Designing a minibinder for a helix-turn-helix protein

The surface this binder covers has a largely nonpolar patch in the middle, built from a short helix and the turn after it. Arginines border it on one side, and on another lies a polar loop carrying arginine, histidine and glutamine. The target is a helix-turn-helix domain-containing protein, and the binder is a helical miniprotein of 93 residues.

The target sequence is MSKEGAAGVSKTRTSFYRRLYLAHLIATGTDTVVAIMAATGMPRRTAQDTLSALAELDLLCEFEQTPGARHQQGHYRISDWGPINPAWVAAHIDQIRQTLGYP

The starting binder is SKEAIKIVRKYREEAKKAIKEGDPDEIEDILEDFLMELDIDEDDELFRPFLRFAALLIRFKKKGFSPDDRERFLKAAERFFRKLERILERRES

This is the structural model for those sequences.
Amino acid sequence: MSKEGAAGVSKTRTSFYRRLYLAHLIATGTDTVVAIMAATGMPRRTAQDTLSALAELDLLCEFEQTPGARHQQGHYRISDWGPINPAWVAAHIDQIRQTLGYP
Amino acid sequence: SKEAIKIVRKYREEAKKAIKEGDPDEIEDILEDFLMELDIDEDDELFRPFLRFAALLIRFKKKGFSPDDRERFLKAAERFFRKLERILERRES
């Protein structure tokens, strides 16, 4: 059964919107796992899985390790949006956030 | 466990030092290390306190982390780590 038919937003839409939202957060300065978790409330595993899944959209997200940092510290950067229109995402970001239930 | 309490106490001292030095990127790095070492999942009692504290850091970082912000954040950090210690000590008893 489609989740859309039962109670609301489909898993396909939710998964897609989450990826767009994380890409937008990274592009606008929320670019570490801790910052993403703080902004969204998602657990660490969800944040890491969603970051890994950006490549499924042909969206290139790279990790830039901080020189001299403790162990694997750094930040993420969107190096290529691929087929995704970042202006569209930014223009619809409030709708995307609300659909995901993020603060 | 006693190992978790030791981890919390270690990161409390590291965080307090970084807060007093006014380096919010170092504080964030410390929180990332803490998160990885303690491995808090979403069902853990520690998860929501961690998120609230992380959110407070990110907000102060965006504001510029003034000396007044550092003092307020230091008090918040003391409350956060004390709360984690109390939760973990209860689990040990």

At the start, the binder's second and third helices lie across the target's Val34, Ala35 and Met37. The loop joining them reaches the target's Pro43 and Arg44, while acidic binder residues meet target Arg70, His71 and Gln73. Every structure and outcome here is a computed prediction, with no laboratory measurement behind it. Each design makes one edit to the running best, initially the starting binder.

M36T, in the binder's second helix, is predicted to be neutral. Met36 has no steady contact with the target, whereas threonine forms a hydrogen bond to target Arg44. An exposed hydrogen bond may gain little over the ones both partners already make with water. Methionine stays.

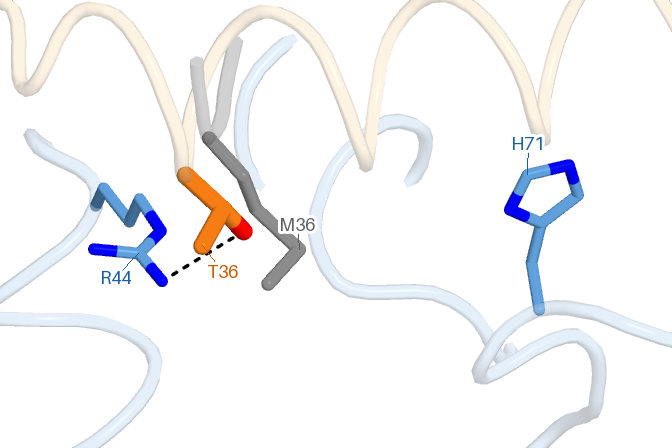
M36T beside target Arg44 and His71, with the old side chain in gray, the new one in orange and target residues in blue. These views use one predicted model apiece and draw its polar contacts as dashes; some don't hold up in repeat predictions, and the text doesn't count them.

K63A, in the third helix, is expected to leave affinity about where it is. Neither lysine nor alanine makes lasting contact with the target, which probably explains the indifference, although binder Asp33 loses its packing on target His71 and its hydrogen bond to Gln73. The edit is not kept.

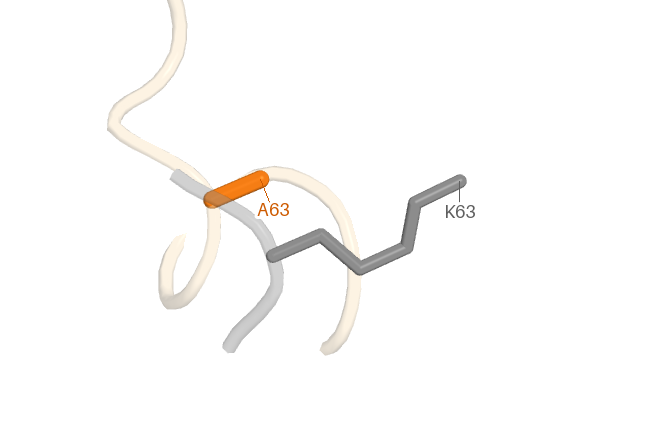
K63A, with no target residue near enough to be drawn.

L51Y is predicted to weaken binding. From the third helix, Leu51 rests on target Met37 and Gly41, and tyrosine keeps both while adding Ala38. The binder's loop also rearranges, with Asp41 engaging the target and Glu42 letting go of Pro43. The extra contacts bring no benefit, perhaps because a long ring with a polar tip fits this shallow patch less well than leucine. Leu51 remains.

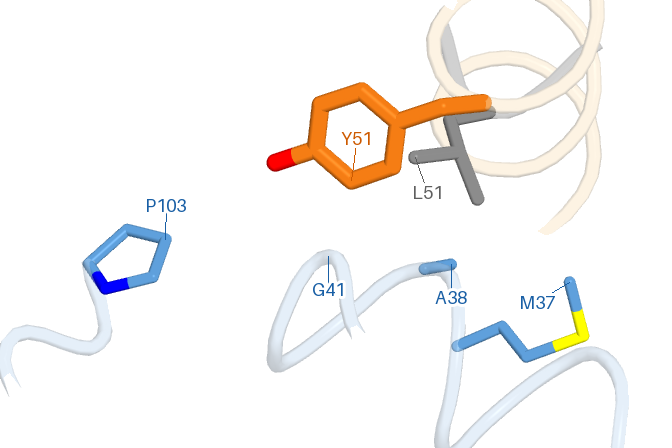
L51Y with target Met37, Ala38, Gly41 and Pro103.

D29Q is expected to enhance affinity. In the second helix, Asp29 touches only target Gln73, while the longer, uncharged glutamine lies against both His71 and Gln73. Binder Asp33 gives up its contacts with that pair, as binder Glu32 picks up target Val33 and binder Met36 picks up Arg44. Greater reach and one less charge on an acidic helix may both help. This design becomes the running best.

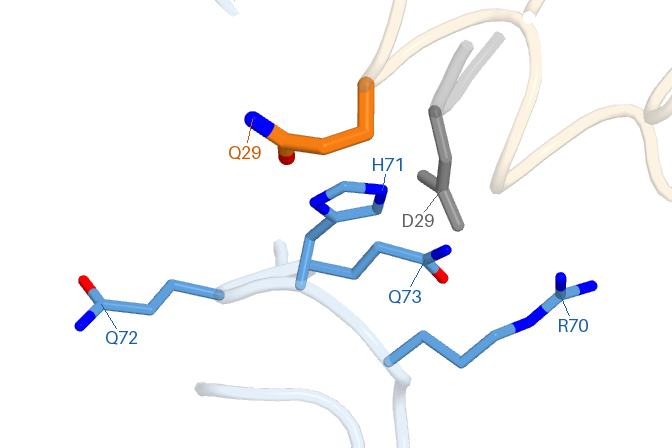
D29Q with target Arg70, His71, Gln72 and Gln73.

E32Y, a turn further along that helix, is predicted to be beneficial. Glu32 holds a charged side chain against target Val33 and Val34. Tyrosine covers the same valines with its ring and forms a hydrogen bond to target Gln48, while binder Asp25 and Gln29 add contacts with the target's polar loop. A more hydrophobic partner plausibly suits the valines better. The edit joins D29Q in the running best.

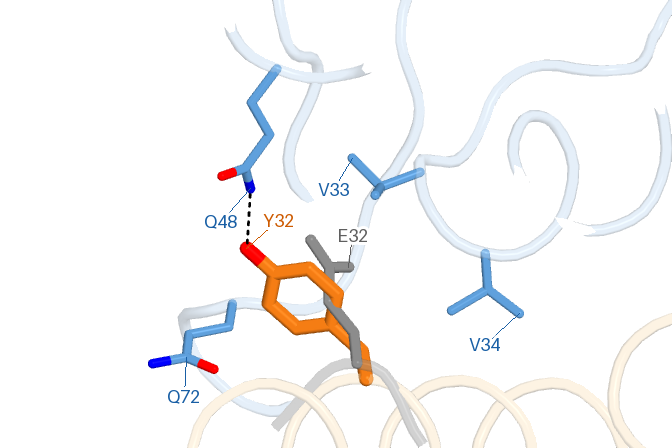
E32Y with target Val33, Val34, Gln48 and Gln72.

D25S, near the start of the second helix, ranks about level with the running best. Asp25 bonds to target Gln73 through its own backbone, and serine does the same, so the side chain seems to matter little. Elsewhere, binder Asp41 gains a salt bridge to target Arg45 and binder Gln29 leaves Arg70. Aspartate is retained.

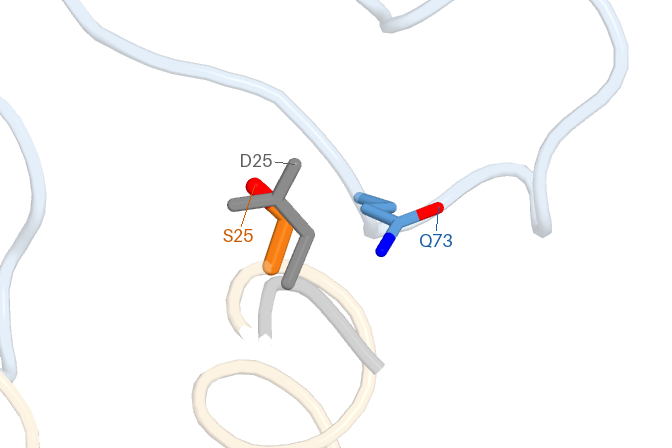
D25S beside target Gln73.

I58W, in the third helix, is predicted to be harmful. Isoleucine sits against target Ala35, and the much larger tryptophan finds no additional partner. Contacts shift along the target's polar loop, where binder Asp25 and Gln29 lose their hydrogen bonds to Gln73 and Gln29 bonds to the Arg70 backbone instead. The bulky ring may nudge the binder out of position, and Ile58 stays.

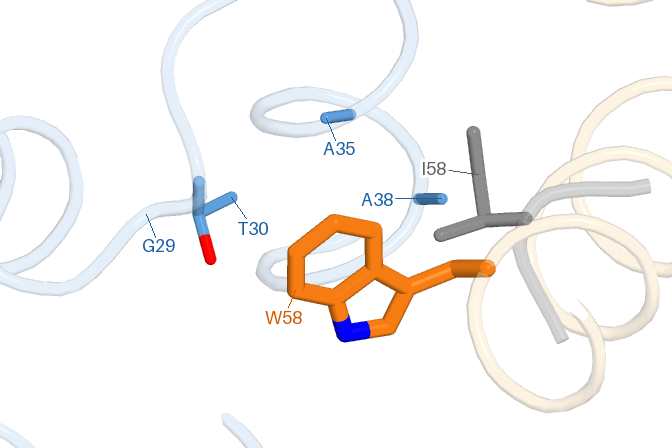
I58W with target Gly29, Thr30, Ala35 and Ala38.

With Y32L, predicted binding is essentially unchanged. Leucine keeps the binder's contact with target Val33 and reaches Arg44, but gives up Val34 and the hydrogen bond to Gln48. Binder Phe50 also settles on target Met37. Since leucine matches tyrosine, the earlier gain over glutamate probably owes more to nonpolar packing or loss of charge than to that hydrogen bond. The running best keeps tyrosine.

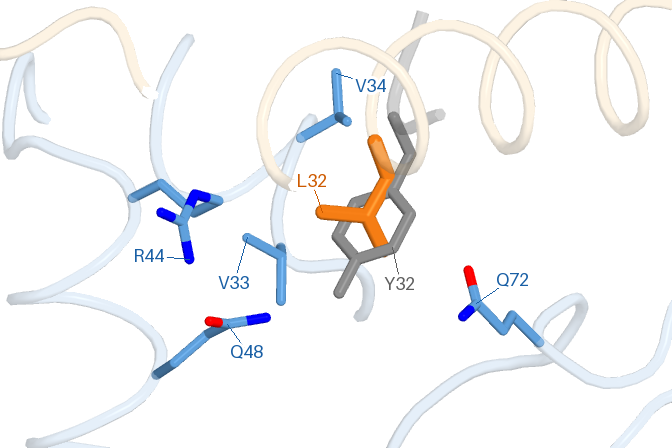
Y32L with target Val33, Val34, Arg44, Gln48 and Gln72.

F47Y is expected to reduce affinity. Phe47, in the third helix, lies on target Pro43. Tyrosine moves over to Met37 and forms a hydrogen bond to the backbone of target Met42, while binder Asp25 and Gln29 lose their bonds to Gln73. Satisfying the new hydroxyl may pull the ring from a better seat on the proline. Phenylalanine is kept.

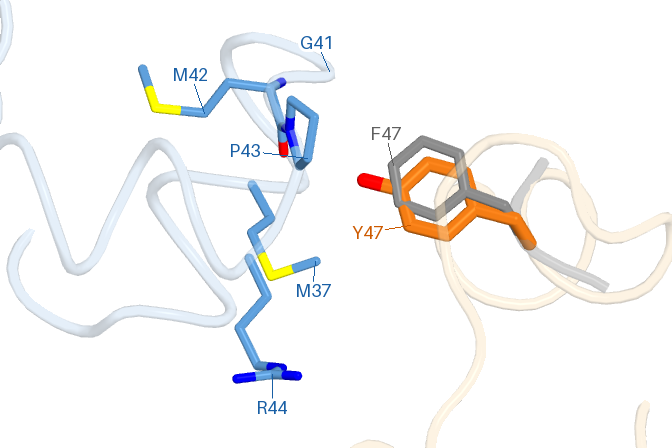
F47Y with target Met37, Gly41, Met42, Pro43 and Arg44.

E28D, in the second helix, is predicted to be harmless but no improvement. Glu28 forms a hydrogen bond to target Thr32 and leans on both Thr32 and Val34, whereas the shorter aspartate only grazes Thr32 and Gln73. Among other shifts, binder Leu31 gains target Val34 and binder Phe47 gains Met37, which may offset the loss. Glutamate stays.

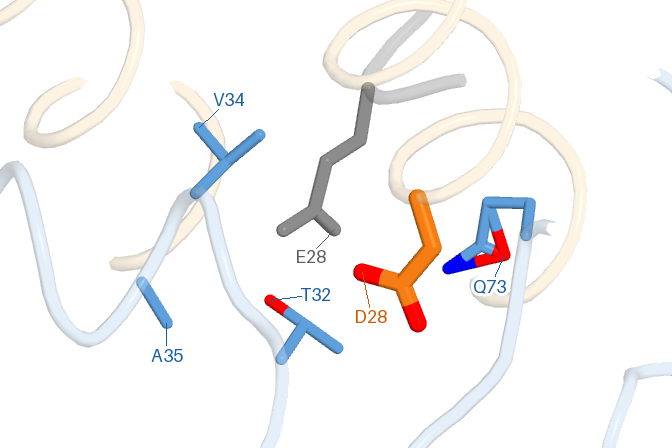
E28D with target Thr32, Val34, Ala35 and Gln73.

E42D, in the binder's loop between the second and third helices, is predicted to strengthen binding. Glu42 touches target Pro43, yet aspartate has no steady contact at all. Farther away, binder Glu26 gains hydrogen bonds to target His71 and Gln73, and binder Gln29 returns to His71, replacing several other contacts with that loop. The local contacts do not explain the gain, though aspartate may favor a better loop shape. The edit is carried forward with D29Q and E32Y.

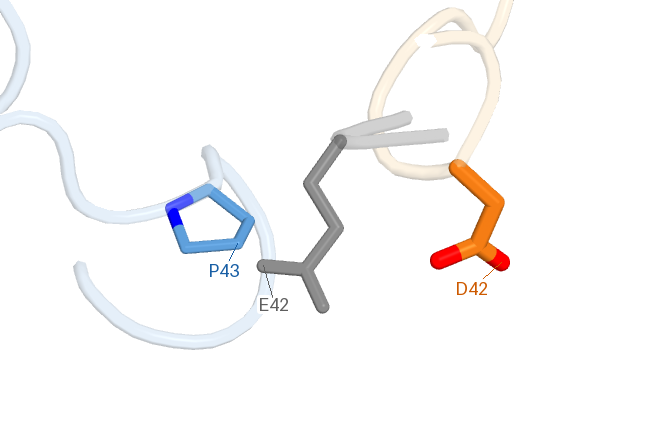
E42D beside target Pro43.

E28Y ranks lower than the running best. Tyrosine lies on target Val34 and Ala35 but abandons glutamate's hydrogen bond to Thr32. Binder Glu26 also loses target Gln73, and binder Gln29 loses His71. Because aspartate was tolerated without the Thr32 bond, the likelier problem is the ring's bulk or the missing negative charge. Glu28 remains.

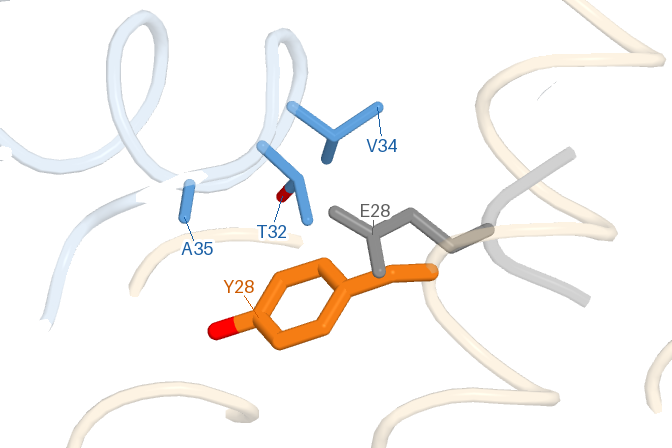
E28Y with target Thr32, Val34 and Ala35.

E21N, in the first helix, is predicted to make no real difference to binding. Glu21 only brushes target Arg70, and asparagine has no persistent partner. Binder Glu26 loses its hydrogen bonds to target His71 and Gln73 at no evident cost, which suggests they are dispensable. The running best is unchanged.

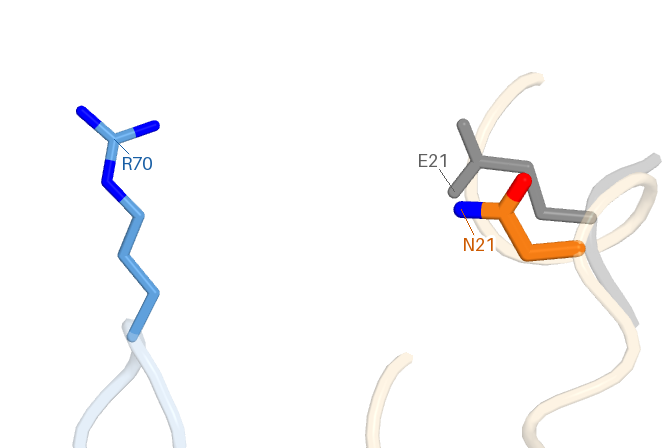
E21N beside target Arg70.

E21Q is predicted to be neutral as well. Glutamine keeps glutamate's length without its charge, and loses the faint contact with target Arg70. Binder Asp33 forms a salt bridge with that arginine, while binder Gln29 moves from target His71 toward Gln72 and the Gln73 backbone. The target's polar loop seems to accept several arrangements about equally. Glu21 stays.

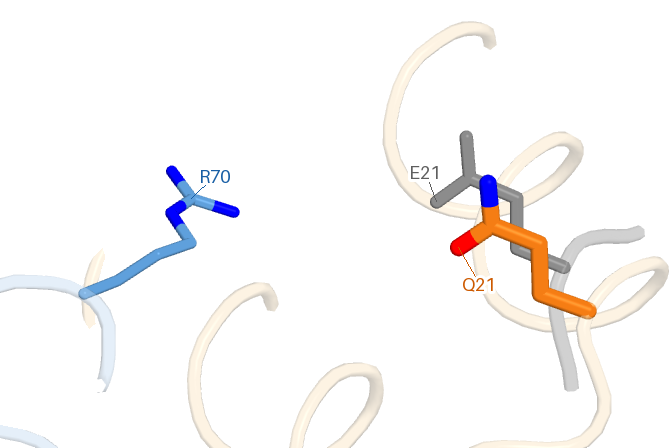
E21Q beside target Arg70.

D41E, in the binder's loop, is predicted to be deleterious. In the running best, Asp41 nestles against target Pro43 and Arg44 and accepts hydrogen bonds from the backbones of Arg44 and Arg45, much as aspartate often caps the start of a helix. Glutamate gains a salt bridge to Arg44 but keeps only the Arg44 backbone bond, and binder Asp39 loses its salt bridge to Arg45. The extra methylene probably spoils the capping geometry, so aspartate is retained.

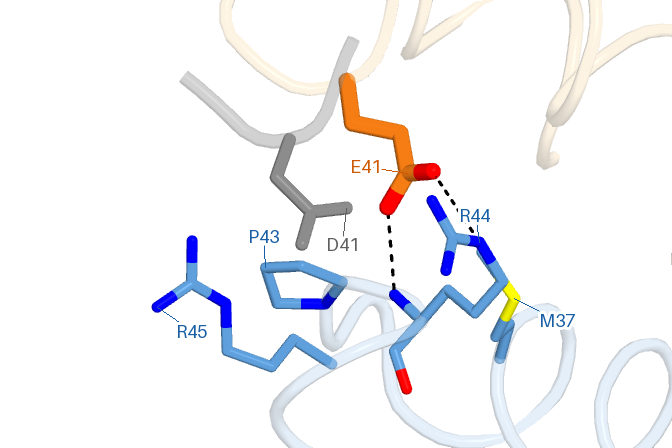
D41E with target Met37, Pro43, Arg44 and Arg45.

L51A is expected to reduce affinity sharply. Alanine cannot hold either of leucine's partners, target Met37 and Gly41, and probably leaves a gap in the nonpolar center of the interface. Binder Glu26 and Gln29 also lose contacts with the target's polar loop. With tyrosine ranking lower too, this position appears to need a well-matched hydrophobic side chain, and leucine stays.

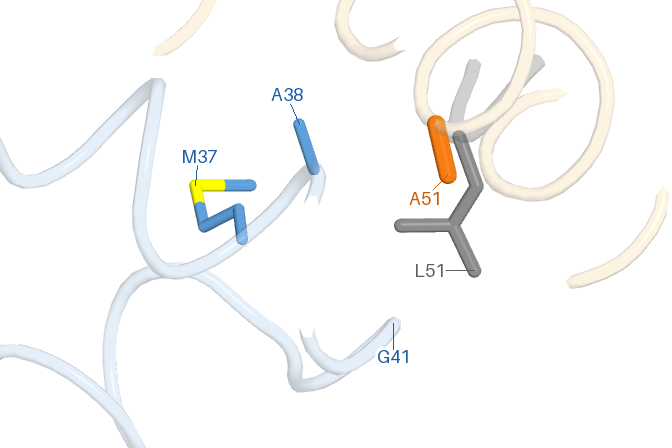
L51A with target Met37, Ala38 and Gly41.

For A54T, in the third helix, the prediction is weaker binding. Ala54 sits just within reach of target Val34 and Ala38. Threonine presses more firmly on Val34, but binder Phe50 loses target Met37 and binder Glu26 loses His71. A branched, polar side chain may crowd this nonpolar spot, and it also favors helices less than alanine does. The edit is dropped.

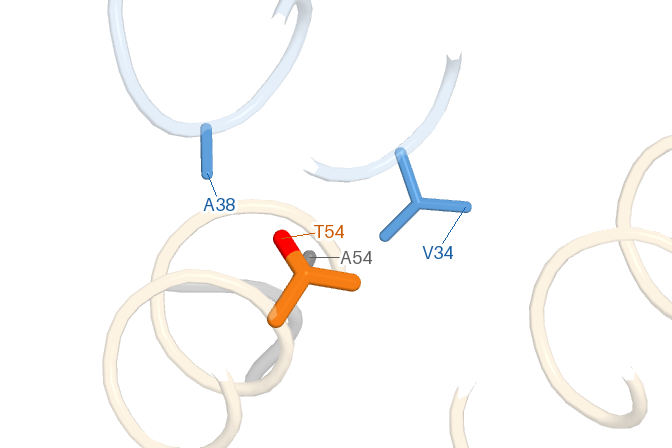
A54T with target Val34 and Ala38.

The best design overall combines D29Q, E32Y and E42D. It ranks far higher than the starting binder, and its interface is predicted with confidence.

Its sequence is SKEAIKIVRKYREEAKKAIKEGDPDEIEQILYDFLMELDIDDDDELFRPFLRFAALLIRFKKKGFSPDDRERFLKAAERFFRKLERILERRES

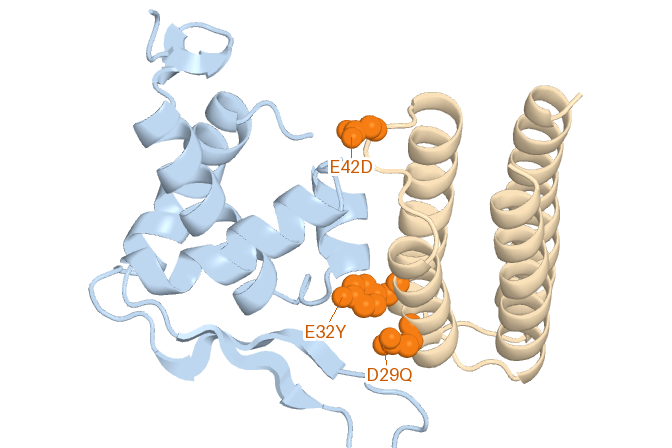
The final complex, with the target in pale blue, the binder in pale orange and side chains that differ from the start as orange spheres.

The predictions favor a close nonpolar fit over the target's central patch. On the binder, that means Leu51 against target Met37 and Gly41, Phe47 against Met37 and Pro43, Ile58 against Ala35 and a small Ala54 near Val34. Binder Leu31, Leu35 and Phe50 complete the cover, though they are untested. Binder position 32, beside target Val33, does better with tyrosine or leucine than with glutamate.

Around the edge, the predictions favor a short aspartate at binder position 41 to meet the backbone of target Arg44 and Arg45, and aspartate over glutamate at 42. They also prefer glutamine to aspartate at binder position 29, facing target His71 and Gln73, and accept either acidic residue at 28, near target Thr32. Binder positions 21, 25, 36 and 63 tolerate the edits tried. What they disfavor is shrinking Leu51, placing large rings at 28, 51 or 58, adding a hydroxyl at 47 or 54, and lengthening Asp41, even where the edit brings a new contact.